Q: The starting design is an antibody Fv, and its target is a CMP/dCMP-type deaminase domain-containing protein from Hyphomicrobiales.

Target: MNDTELMALAQRAAGGSPNRVRQVGAAVFLCDGGEPIAACNTFPAGVADLDWRHEGDGRFVWIEHAERNAVYAAARAGRALDGATLATSFFPCIDCARAIVQTGIVRLVTPEPALEDPVWGTAFLRSRVILEEGGVELAFL

Starting design: VH: QITLKESGPTLVKPTQTLTLTCTVSGFSLTYSDINWIRQPPGKALEWLGVIEHDGETAYNAAFMSRLTITKDNSKNQVVLTMNNMDPVDTATYYCARSLGDYYFLGVEYWGQGTLVTVSS VL: DIQMTQSPSSLSASVGDRVTITCKASQDISNYLAWYQQKPGKAPKLLIYDATTRLTGVPDRFSGSGYGTDFTFTISSLQPEDIATYFCQQVKKGPATFGQGTKLEIK

Backbone model:
């Protein structure tokens, strides 16, 4: 599966997100040659999607990131992520960057980070450092 | 209910230091970025700077030499300190929470604003 | 710094009119633009982000368009409660600069 096909899966997965601000998708192609795993940013399984959970800081408390949902889906399926390629529809945050490194993912297909962002630029720079030092190849689409 | 409230109103003499406290409610500073923005009477809004959820700051270069933003997450407070005040710094000052989800999108929740007057 | 220039600086219109306000950025900001409404004596209120996306609860008569350097804010049918000053803000690059505002009055 090439980078463009994997990104398309991630972008389609974003369409399933119940988040009201940013809908994010992730898709991982594993070395076992099986079907890719796709996920979006959403409530954890069994956690109710309630209006008040979207208000204020609710999306930061109740909604799990697409990248980590893909990682957890692989773990629940007993499928190893070592050597895998991940595509994400948005550049990963610091927490997700750490998860990507620690699971053995070696290639990330993602948009270029918004390093000039007035508020988030420093966080994106840190995520990129974590990924690069962790040996994750970045392929910008 | 999300609220932000600036301390004041404040009268400051030229050369003195301004200290404003923003008290927040209905959300956690551990997930939020708080901006300081001012509006001189009859003029455009000016973005002063931001303190991020992790405590990092970014400042507008025009104010950087005399501006400090700090916070105390446990007290729900963000503090603006601005040295060497001048009459041109007379403005309404706002603390305001970013709208962000992976990227800064703008400023969603604003305090009511506080008037700071700088005069001798 | 990226400068944001609004036009016009003030404008009078009648209830029911279509109102158009423009912002021009001094350099390419893609779609990283927000629009605000500020009523007299009040804090600004965010209406639109990403140049075109209305915040939840913002009436359909408010819309935004544009990409790159030229942006337009439109009120399709002016209402009495829309008397305010309207500001754009670029959020591409720090400092996140505002336009000088457009004061909207009813004839």
């Amino acid at each position: 599966m090439n980078d463009t096909e994997l990104m398309a899966l991630a972008q389609r997965a974003a369409g399933g997100s119940p988040n009201r601000v940013r809908q994010v998708g992730a898709a991982v192609f594993l070395c076992d040659g099986g079907e890719p795993i796709a996920a979006c940013n959403t409530f954890p399984a069994g956690v109710a999607d309630l209006d008040w959970r979207h208000e204020g800081d609710g999306r930061f408390v109740w909604i799990e990131h697409a990248e980590r949902n893909a990682v957890y889906a692989a773990a629940r399926a007993g499928r190893a992520l070592d050597g895998a390629t991940l595509a994400t529809s948005f550049f990963p945050c610091i927490d997700c960057a750490r998860a990507i490194v620690q699971t053995g993912i070696v290639r990330l297909v993602t948009p270029e980070p918004a390093l000039e962002d007035p508020v988030w630029g420093t966080a994106f720079l840190r995520s990129r450092v974590i990924l690069e030092e962790g040996g994750v190849e970045l392929a910008f689409l | 209910q999300i609220t932000l409230k600036e301390s004041g109103p404040t009268l400051v003499k030229p050369t003195q230091t301004l200290t404003l406290t923003c008290t927040v409610s209905g959300f956690s500073l551990t997930y939020s970025d708080i901006n300081w923005i001012r509006q001189p009477p009859g003029k455009a809004l000016e973005w002063l700077g931001v303190i991020e959820h992790d405590g990092e700051t970014a400042y507008n270069a025009a104010f950087m030499s005399r501006l400090t933003i700090t916070k105390d997450n446990s007290k729900n407070q963000v503090v603006l300190t601005m040295n060497n005040m001048d009459p041109v710094d007379t403005a309404t000052y706002y603390c305001a929470r970013s709208l962000g989800d992976y990227y800064f999108l703008g400023v969603e929740y604003w305090g009511q604003g506080t008037l700071v007057t700088v005069s001798s | 710094d990226i400068q944001m220039t609004q036009s016009p600086s003030s404008l009078s219109a009648s209830v029911g009119d279509r109102v158009t306000i423009t912002c021009k950025a001094s350099q390419d900001i893609s779609n990283y633009l927000a629009w605000y409404q500020q009523k007299p004596g009040k804090a600004p209120k965010l209406l639109i982000y990403d140049a075109t996306t209305r915040l939840t609860g913002v009436p359909d008569r408010f819309s935004g368009s544009g990409y790159g350097t030229d942006f337009t804010f439109t009120i399709s049918s002016l209402q009495p409660e829309d008397i305010a000053t309207y500001f754009c803000q670029q959020v591409k690059k720090g400092p996140a600069t505002f336009g000088q505002g457009t004061k909207l009055e009813i004839k």

How does the antibody sit?

A: The structures and outcomes here are all computed, not measured, and may be mistaken. Numbering runs sequentially along each chain. In CDR-H3, heavy-chain Asp101 pairs with target Arg59, while heavy-chain Tyr102 and Tyr103 meet target Phe90. CDR-H1 lies against target Asp57, Phe60 and Val61, and CDR-H2 reaches target Val119 and Arg126. The light chain touches target Arg22, Glu116 and Pro118.

Q: What comes of swapping heavy-chain tyrosine 103 to methionine and phenylalanine 104 to valine?

A: Tyr103 rests against target Phe90, Ala114 and Phe124. Phe104 covers target Pro118 and Val119, and its backbone hydrogen-bonds to Asp117. The design ranks lower than the starting sequence. It has no reliable placement, but losing both rings may leave these nonpolar surfaces poorly covered.

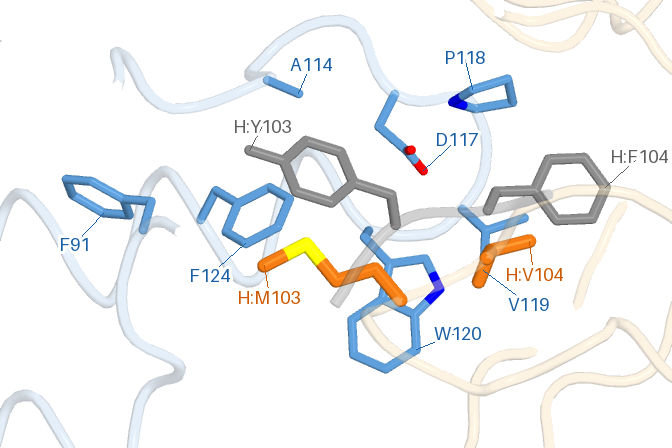
Heavy-chain tyrosine 103 to methionine and phenylalanine 104 to valine, overlaid on the parent pose near target Pro118 and Phe124, with old side chains gray, new ones orange and target residues blue. Throughout, dashed lines are the polar contacts of just the one model drawn; the text counts only contacts that most of the models share.

Q: And heavy-chain tyrosine 31 to valine and aspartate 101 to glutamine, with light-chain glycine 94 to leucine?

A: Tyr31 touches target Asp57, Phe60 and Val61. Asp101, besides its salt bridge, hydrogen-bonds to target Asn19 and the Arg22 backbone. Gly94 grazes target Glu116 and Pro118. Predicted affinity falls, and the pose is uncertain. Removing the negative charge beside target Arg59 is one possible cause.

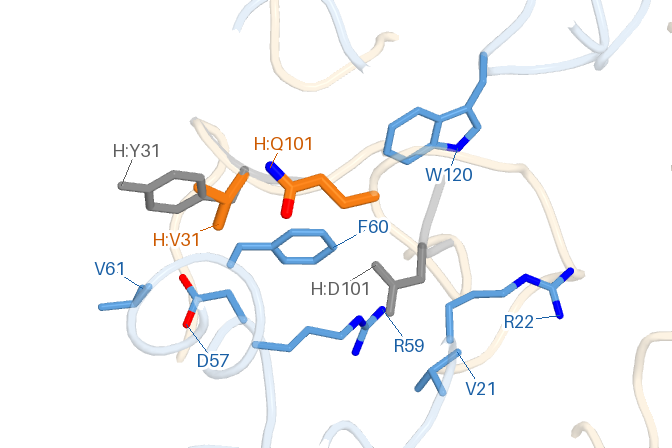
Heavy-chain aspartate 101 to glutamine and tyrosine 31 to valine, overlaid on the parent pose near target Arg59 and Phe60.

Q: What about heavy-chain tyrosine 31 to arginine, with light-chain tyrosine 49 to asparagine and lysine 93 to isoleucine?

A: Tyr31 lies on the target's Phe60 patch, Tyr49 skims target Arg20 and Val21, and Lys93 meets target Glu116. This design ranks worse. Its contacts are unresolved, though it gives up aromatic packing and a positive charge near an acid, and either could matter.

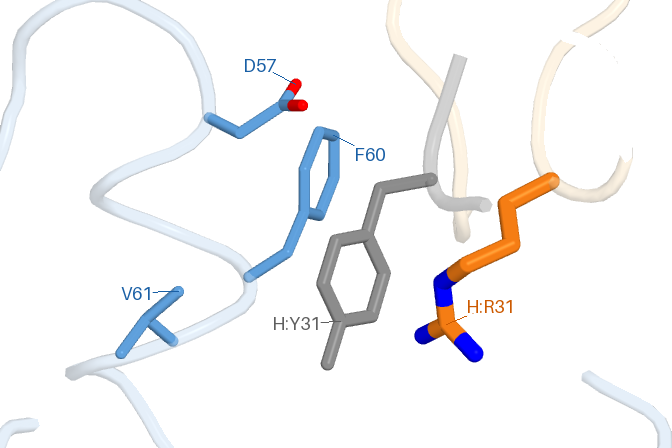
Heavy-chain tyrosine 31 to arginine, beside target Asp57, Phe60 and Val61.

Q: How about heavy-chain glutamate 52 to tryptophan and leucine 105 to isoleucine, plus light-chain glycine 94 to serine?

A: Glu52 contacts target Val119, Leu105 leans on target Arg22, and Gly94 is at the interface's edge. The combination ranks lower, with no clear binding position. Tryptophan may be too bulky beside target Val119.

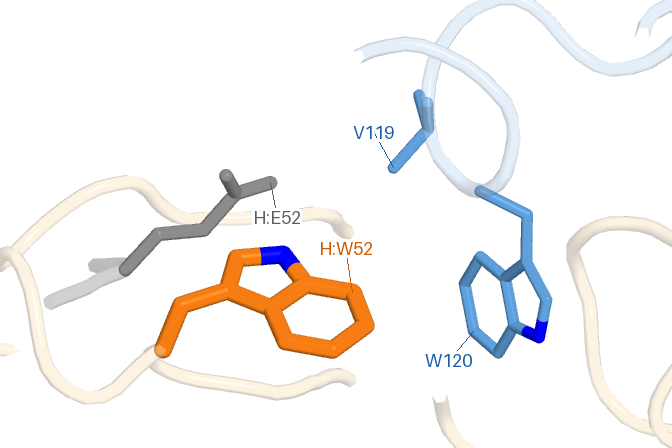
Heavy-chain glutamate 52 to tryptophan, near target Val119 and Trp120.

Q: Suppose the swaps are heavy-chain leucine 99 to proline and light-chain valine 91 to tyrosine?

A: Leu99 sits against target Val21, and Val91 just brushes target Pro118. Predicted affinity falls. No dependable structure shows why, but proline restricts the backbone and could distort CDR-H3.

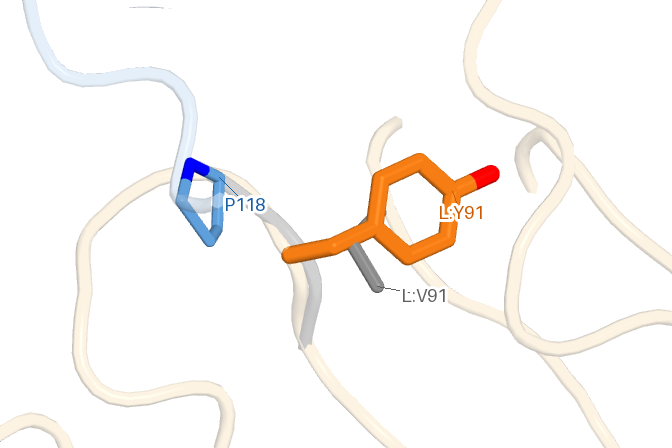
Light-chain valine 91 to tyrosine, overlaid on the parent pose beside target Pro118.

Q: What do heavy-chain aspartate 54 to glutamate and glycine 100 to leucine do?

A: Asp54 forms a salt bridge with target Arg126, and the Gly100 backbone hydrogen-bonds to target Arg59. The pair ranks worse and cannot be placed with confidence. Glutamate keeps the charge, so crowding by leucine seems the likelier problem.

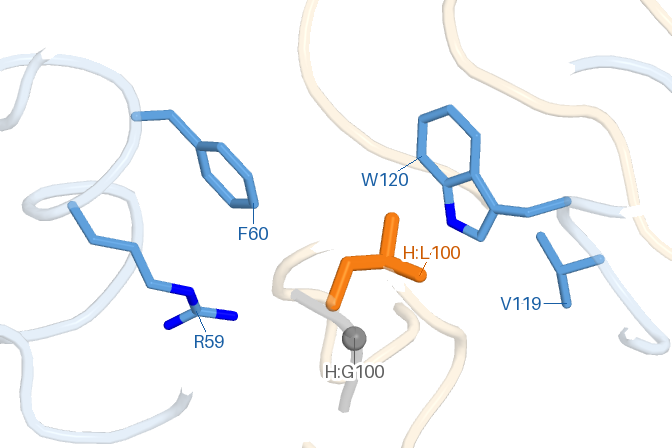
Heavy-chain glycine 100 to leucine, near target Arg59, Phe60 and Trp120.

Q: And heavy-chain aspartate 101 to arginine, with light-chain glycine 94 to valine?

A: Asp101 engages target Asn19, Arg22 and Arg59, while Gly94 hardly reaches the target. The design ranks lower, its pose unsettled. A positive charge among the target's arginines would plausibly be repelled.

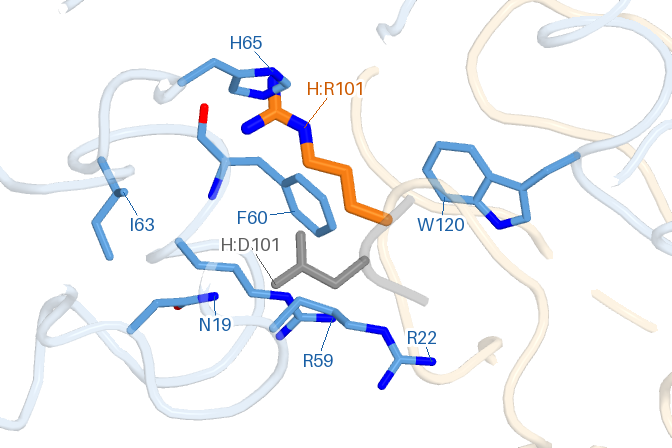
Heavy-chain aspartate 101 to arginine, overlaid on the parent pose near target Asn19, Arg22 and Arg59.

Q: What happens with heavy-chain phenylalanine 27 to tryptophan, plus light-chain lysine 92 to threonine and glycine 94 to lysine?

A: Phe27 touches target Asp57, and both light-chain residues lightly contact target Glu116 and Pro118. Predicted affinity falls, without trustworthy contacts to explain it. Every design replacing Gly94 fares worse, so its flexibility may matter, but it never changes alone.

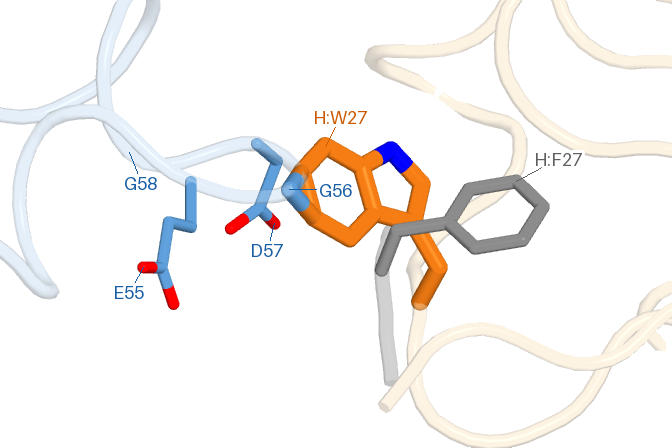
Heavy-chain phenylalanine 27 to tryptophan, beside target Gly56 and Asp57.

Q: What about heavy-chain tyrosine 31 to asparagine and glycine 100 to isoleucine?

A: Tyr31 covers target Phe60 and Val61, and Gly100 bonds through its backbone to target Arg59. This ranks worse, so the starting design remains the parent sequence. The binding geometry is unclear; the lost ring or the branched bulk in CDR-H3 could be responsible.

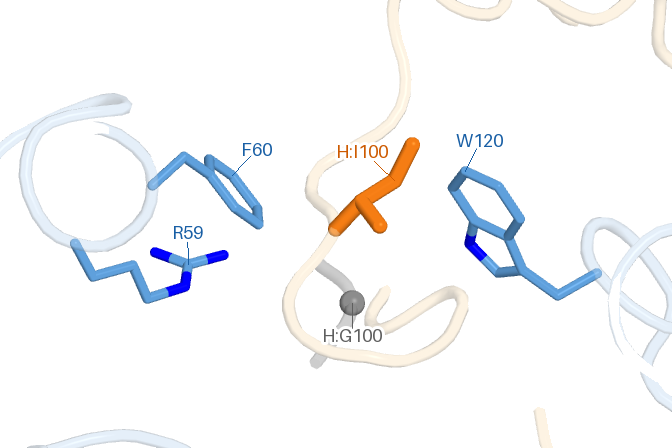
Heavy-chain glycine 100 to isoleucine, near target Arg59, Phe60 and Trp120.

Q: How do heavy-chain aspartate 33 to glutamate and glycine 100 to serine fare?

A: Asp33 touches target Val119, and Gly100 has that backbone bond to target Arg59. The design ranks higher and becomes the parent sequence. Both contacts persist, and Ser100 also rests against target Trp120. Elsewhere, heavy-chain Arg97 gains a salt bridge to target Asp57, which heavy-chain Phe27 no longer leans on, and light-chain Gly94 gains a backbone hydrogen bond with target Glu116. Serine may fill a space too tight for leucine or isoleucine, though Glu33 could also contribute.

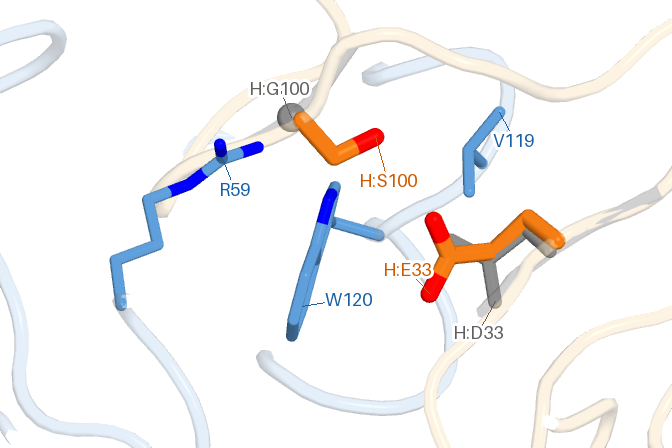
Heavy-chain glycine 100 to serine and aspartate 33 to glutamate, with target Arg59, Val119 and Trp120.

Q: And heavy-chain glutamate 52 to threonine and phenylalanine 104 to leucine, with light-chain alanine 96 to leucine?

A: Glu52 meets target Val119, Ala96 meets target Pro118, and Phe104 meets both. Predicted affinity rises, and all three swaps enter the parent sequence. The new residues keep those partners, and the Leu104 backbone still bonds to target Asp117. Heavy-chain Asp54 loses its salt bridge, and light-chain Gly94 its new hydrogen bond. The contacts alone don't explain the gain; perhaps these uncharged side chains together fit the nonpolar patch more closely.

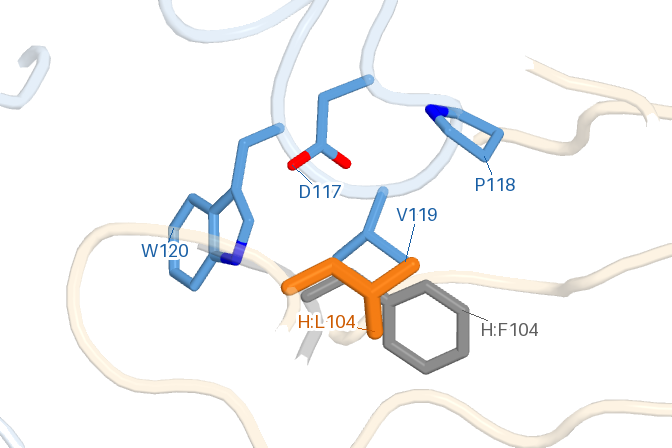
Heavy-chain phenylalanine 104 to leucine, beside target Asp117, Pro118 and Val119.

Q: What follows from heavy-chain glutamate 56 to leucine, leucine 99 to isoleucine and leucine 104 to phenylalanine?

A: Glu56 touches target Thr122 and forms a salt bridge with Arg126. Leu99 contacts target Val21, and Leu104 target Pro118 and Val119. The design ranks far lower, with no credible pose. Losing the salt bridge may be costly now that heavy-chain Asp54 no longer pairs with that arginine, and the restored phenylalanine might crowd light-chain Leu96.

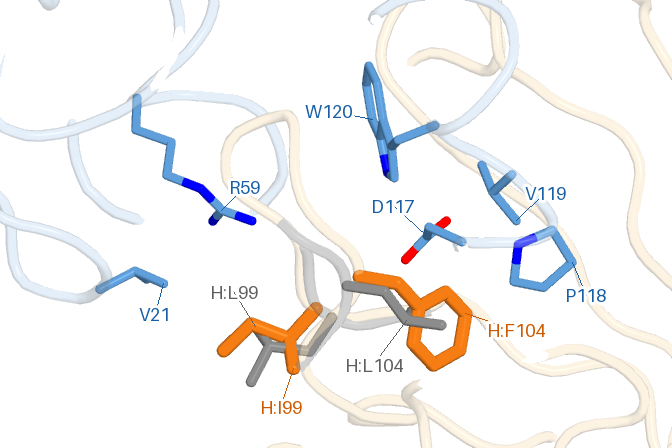
Heavy-chain leucine 104 to phenylalanine and leucine 99 to isoleucine, with target Val21, Pro118 and Val119.

Q: How about heavy-chain tyrosine 31 to phenylalanine and histidine 53 to arginine, with light-chain tyrosine 32 to lysine?

A: Tyr31 lies against target Asp57, Phe60 and Val61, and His53 against target Trp120; Tyr32 has no consistent partner. This design ranks better and is carried forward as the parent sequence. Phe31 keeps the same contacts, suggesting the hydroxyl is dispensable. Arg53 spans target Phe60 and Trp120, and arginine's flat, charged tip often suits aromatic rings. Lys32 lands near the like-charged target Arg22, so it may be tolerated rather than helpful.

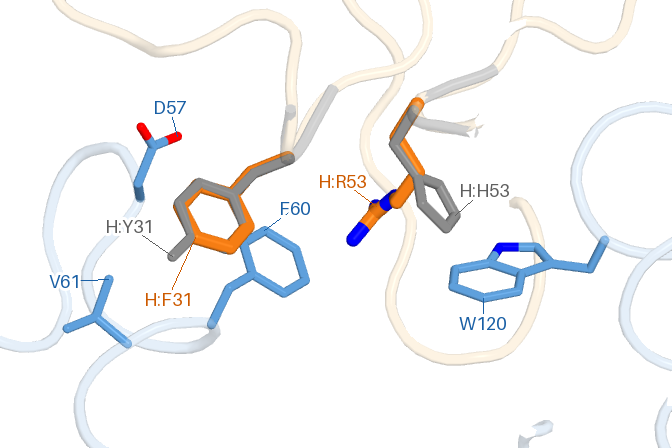
Heavy-chain tyrosine 31 to phenylalanine and histidine 53 to arginine, with target Phe60, Val61 and Trp120.

Q: What about heavy-chain arginine 53 to tyrosine, tyrosine 102 to tryptophan and leucine 104 to isoleucine?

A: Arg53 covers target Phe60 and Trp120, and Leu104 target Pro118 and Val119. Tyr102 nestles among target Val24, His65 and Phe90, hydrogen-bonding to His65 and Glu67. Predicted affinity falls sharply. Trp102 touches target His65 and Cys93 without those hydrogen bonds, Tyr53 loses target Phe60, and Ile104 loses target Pro118. Any of these losses could contribute.

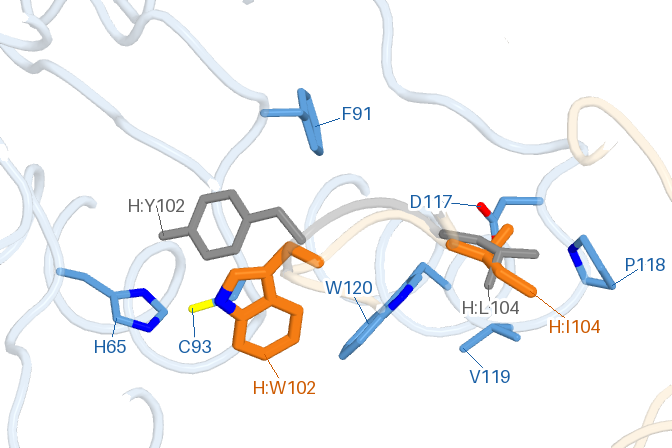
Heavy-chain tyrosine 102 to tryptophan and leucine 104 to isoleucine, with target His65, Cys93 and Val119.

Q: And heavy-chain valine 50 to serine, tyrosine 102 to aspartate and tyrosine 103 to tryptophan?

A: Val50 touches target Val119, Tyr102 occupies the site by target His65, and Tyr103 meets target Phe90, Ala114 and Phe124. The result ranks far worse. Trp103 keeps its partners and heavy-chain Arg97 gains a hydrogen bond to the target's Gly56 backbone, but Ser50 loses steady contact and Asp102 only grazes its surroundings. Lost packing at those two positions is the likelier cause.

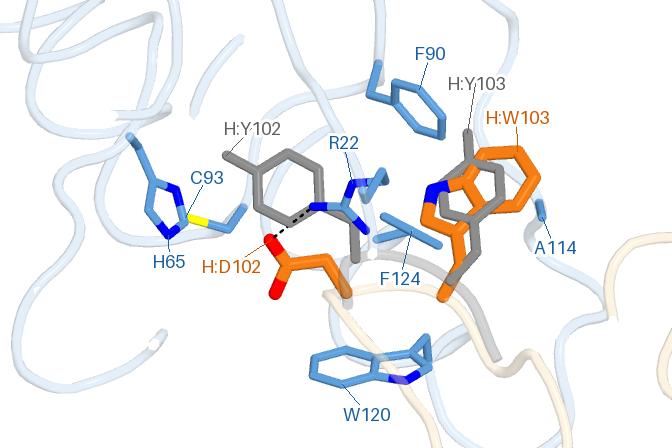
Heavy-chain tyrosine 103 to tryptophan and tyrosine 102 to aspartate, with target His65, Phe90 and Phe124.

Q: What comes of heavy-chain glutamate 33 to isoleucine, serine 100 to aspartate and leucine 104 to methionine?

A: Glu33 touches target Val119, Ser100 target Arg59 and Trp120, and Leu104 target Asp117 through Val119. The design ranks lower. Ile33 keeps its contact and Asp100 hydrogen-bonds to target Trp120, but heavy-chain Arg53 comes off that ring and Met104 loses target Pro118. The new bond may not repay the lost packing.

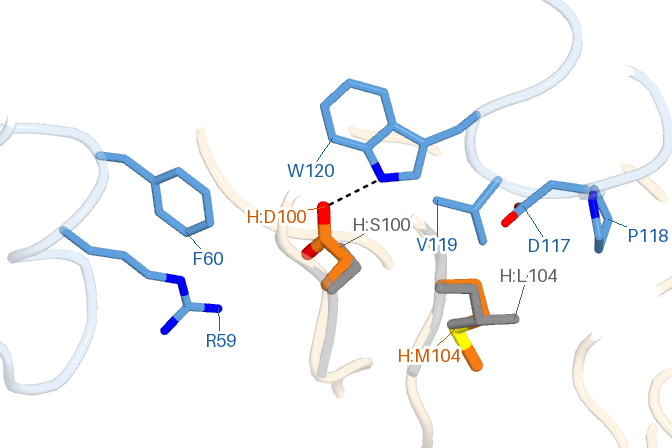
Heavy-chain leucine 104 to methionine and serine 100 to aspartate, with target Arg59, Pro118 and Trp120.

Q: Which design ranks highest overall?

A: The one carrying heavy-chain Phe31, Glu33, Thr52, Arg53, Ser100 and Leu104, with light-chain Lys32 and Leu96. It ranks far higher than the start, and its interface is predicted with moderate confidence.

Final design: VH: QITLKESGPTLVKPTQTLTLTCTVSGFSLTFSEINWIRQPPGKALEWLGVITRDGETAYNAAFMSRLTITKDNSKNQVVLTMNNMDPVDTATYYCARSLSDYYLLGVEYWGQGTLVTVSS VL: DIQMTQSPSSLSASVGDRVTITCKASQDISNKLAWYQQKPGKAPKLLIYDATTRLTGVPDRFSGSGYGTDFTFTISSLQPEDIATYFCQQVKKGPLTFGQGTKLEIK

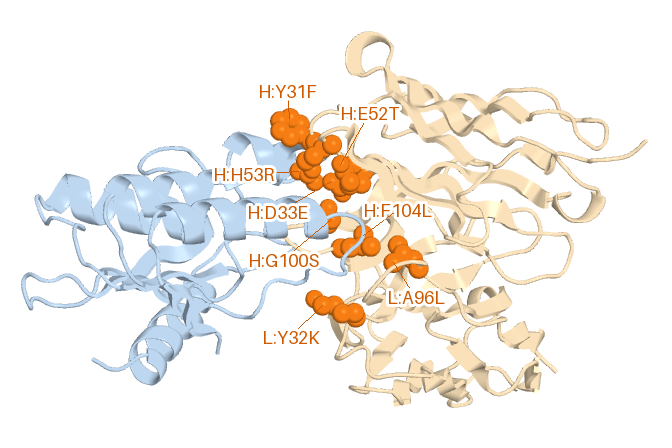
The whole final complex, with the target pale blue, the binder pale orange and side chains that differ from the start as orange spheres.

Q: What does this target want from a binder?

A: The predictions favor an interface centered on heavy-chain CDR-H3: a small serine at 100 beside target Trp120, an acid at 101 for target Arg59, a hydrogen-bonding tyrosine at 102 for target His65 and Glu67, and an aromatic at 103 for target Phe90 and Phe124. Over target Pro118 and Val119 they favor medium-sized, uncharged residues, namely heavy-chain Val50, Thr52 and Leu104 and light-chain Leu96. Around these, they favor a ring at heavy-chain 31 and arginine at 53 against target Phe60, and an acid at heavy-chain 56 for target Arg126.

They disfavor proline at heavy-chain 99, bulk at 52 or 100, losing the negative charge at 101, and replacing the tyrosine at 102. Because the swaps always come in groups, each single-position preference remains an inference.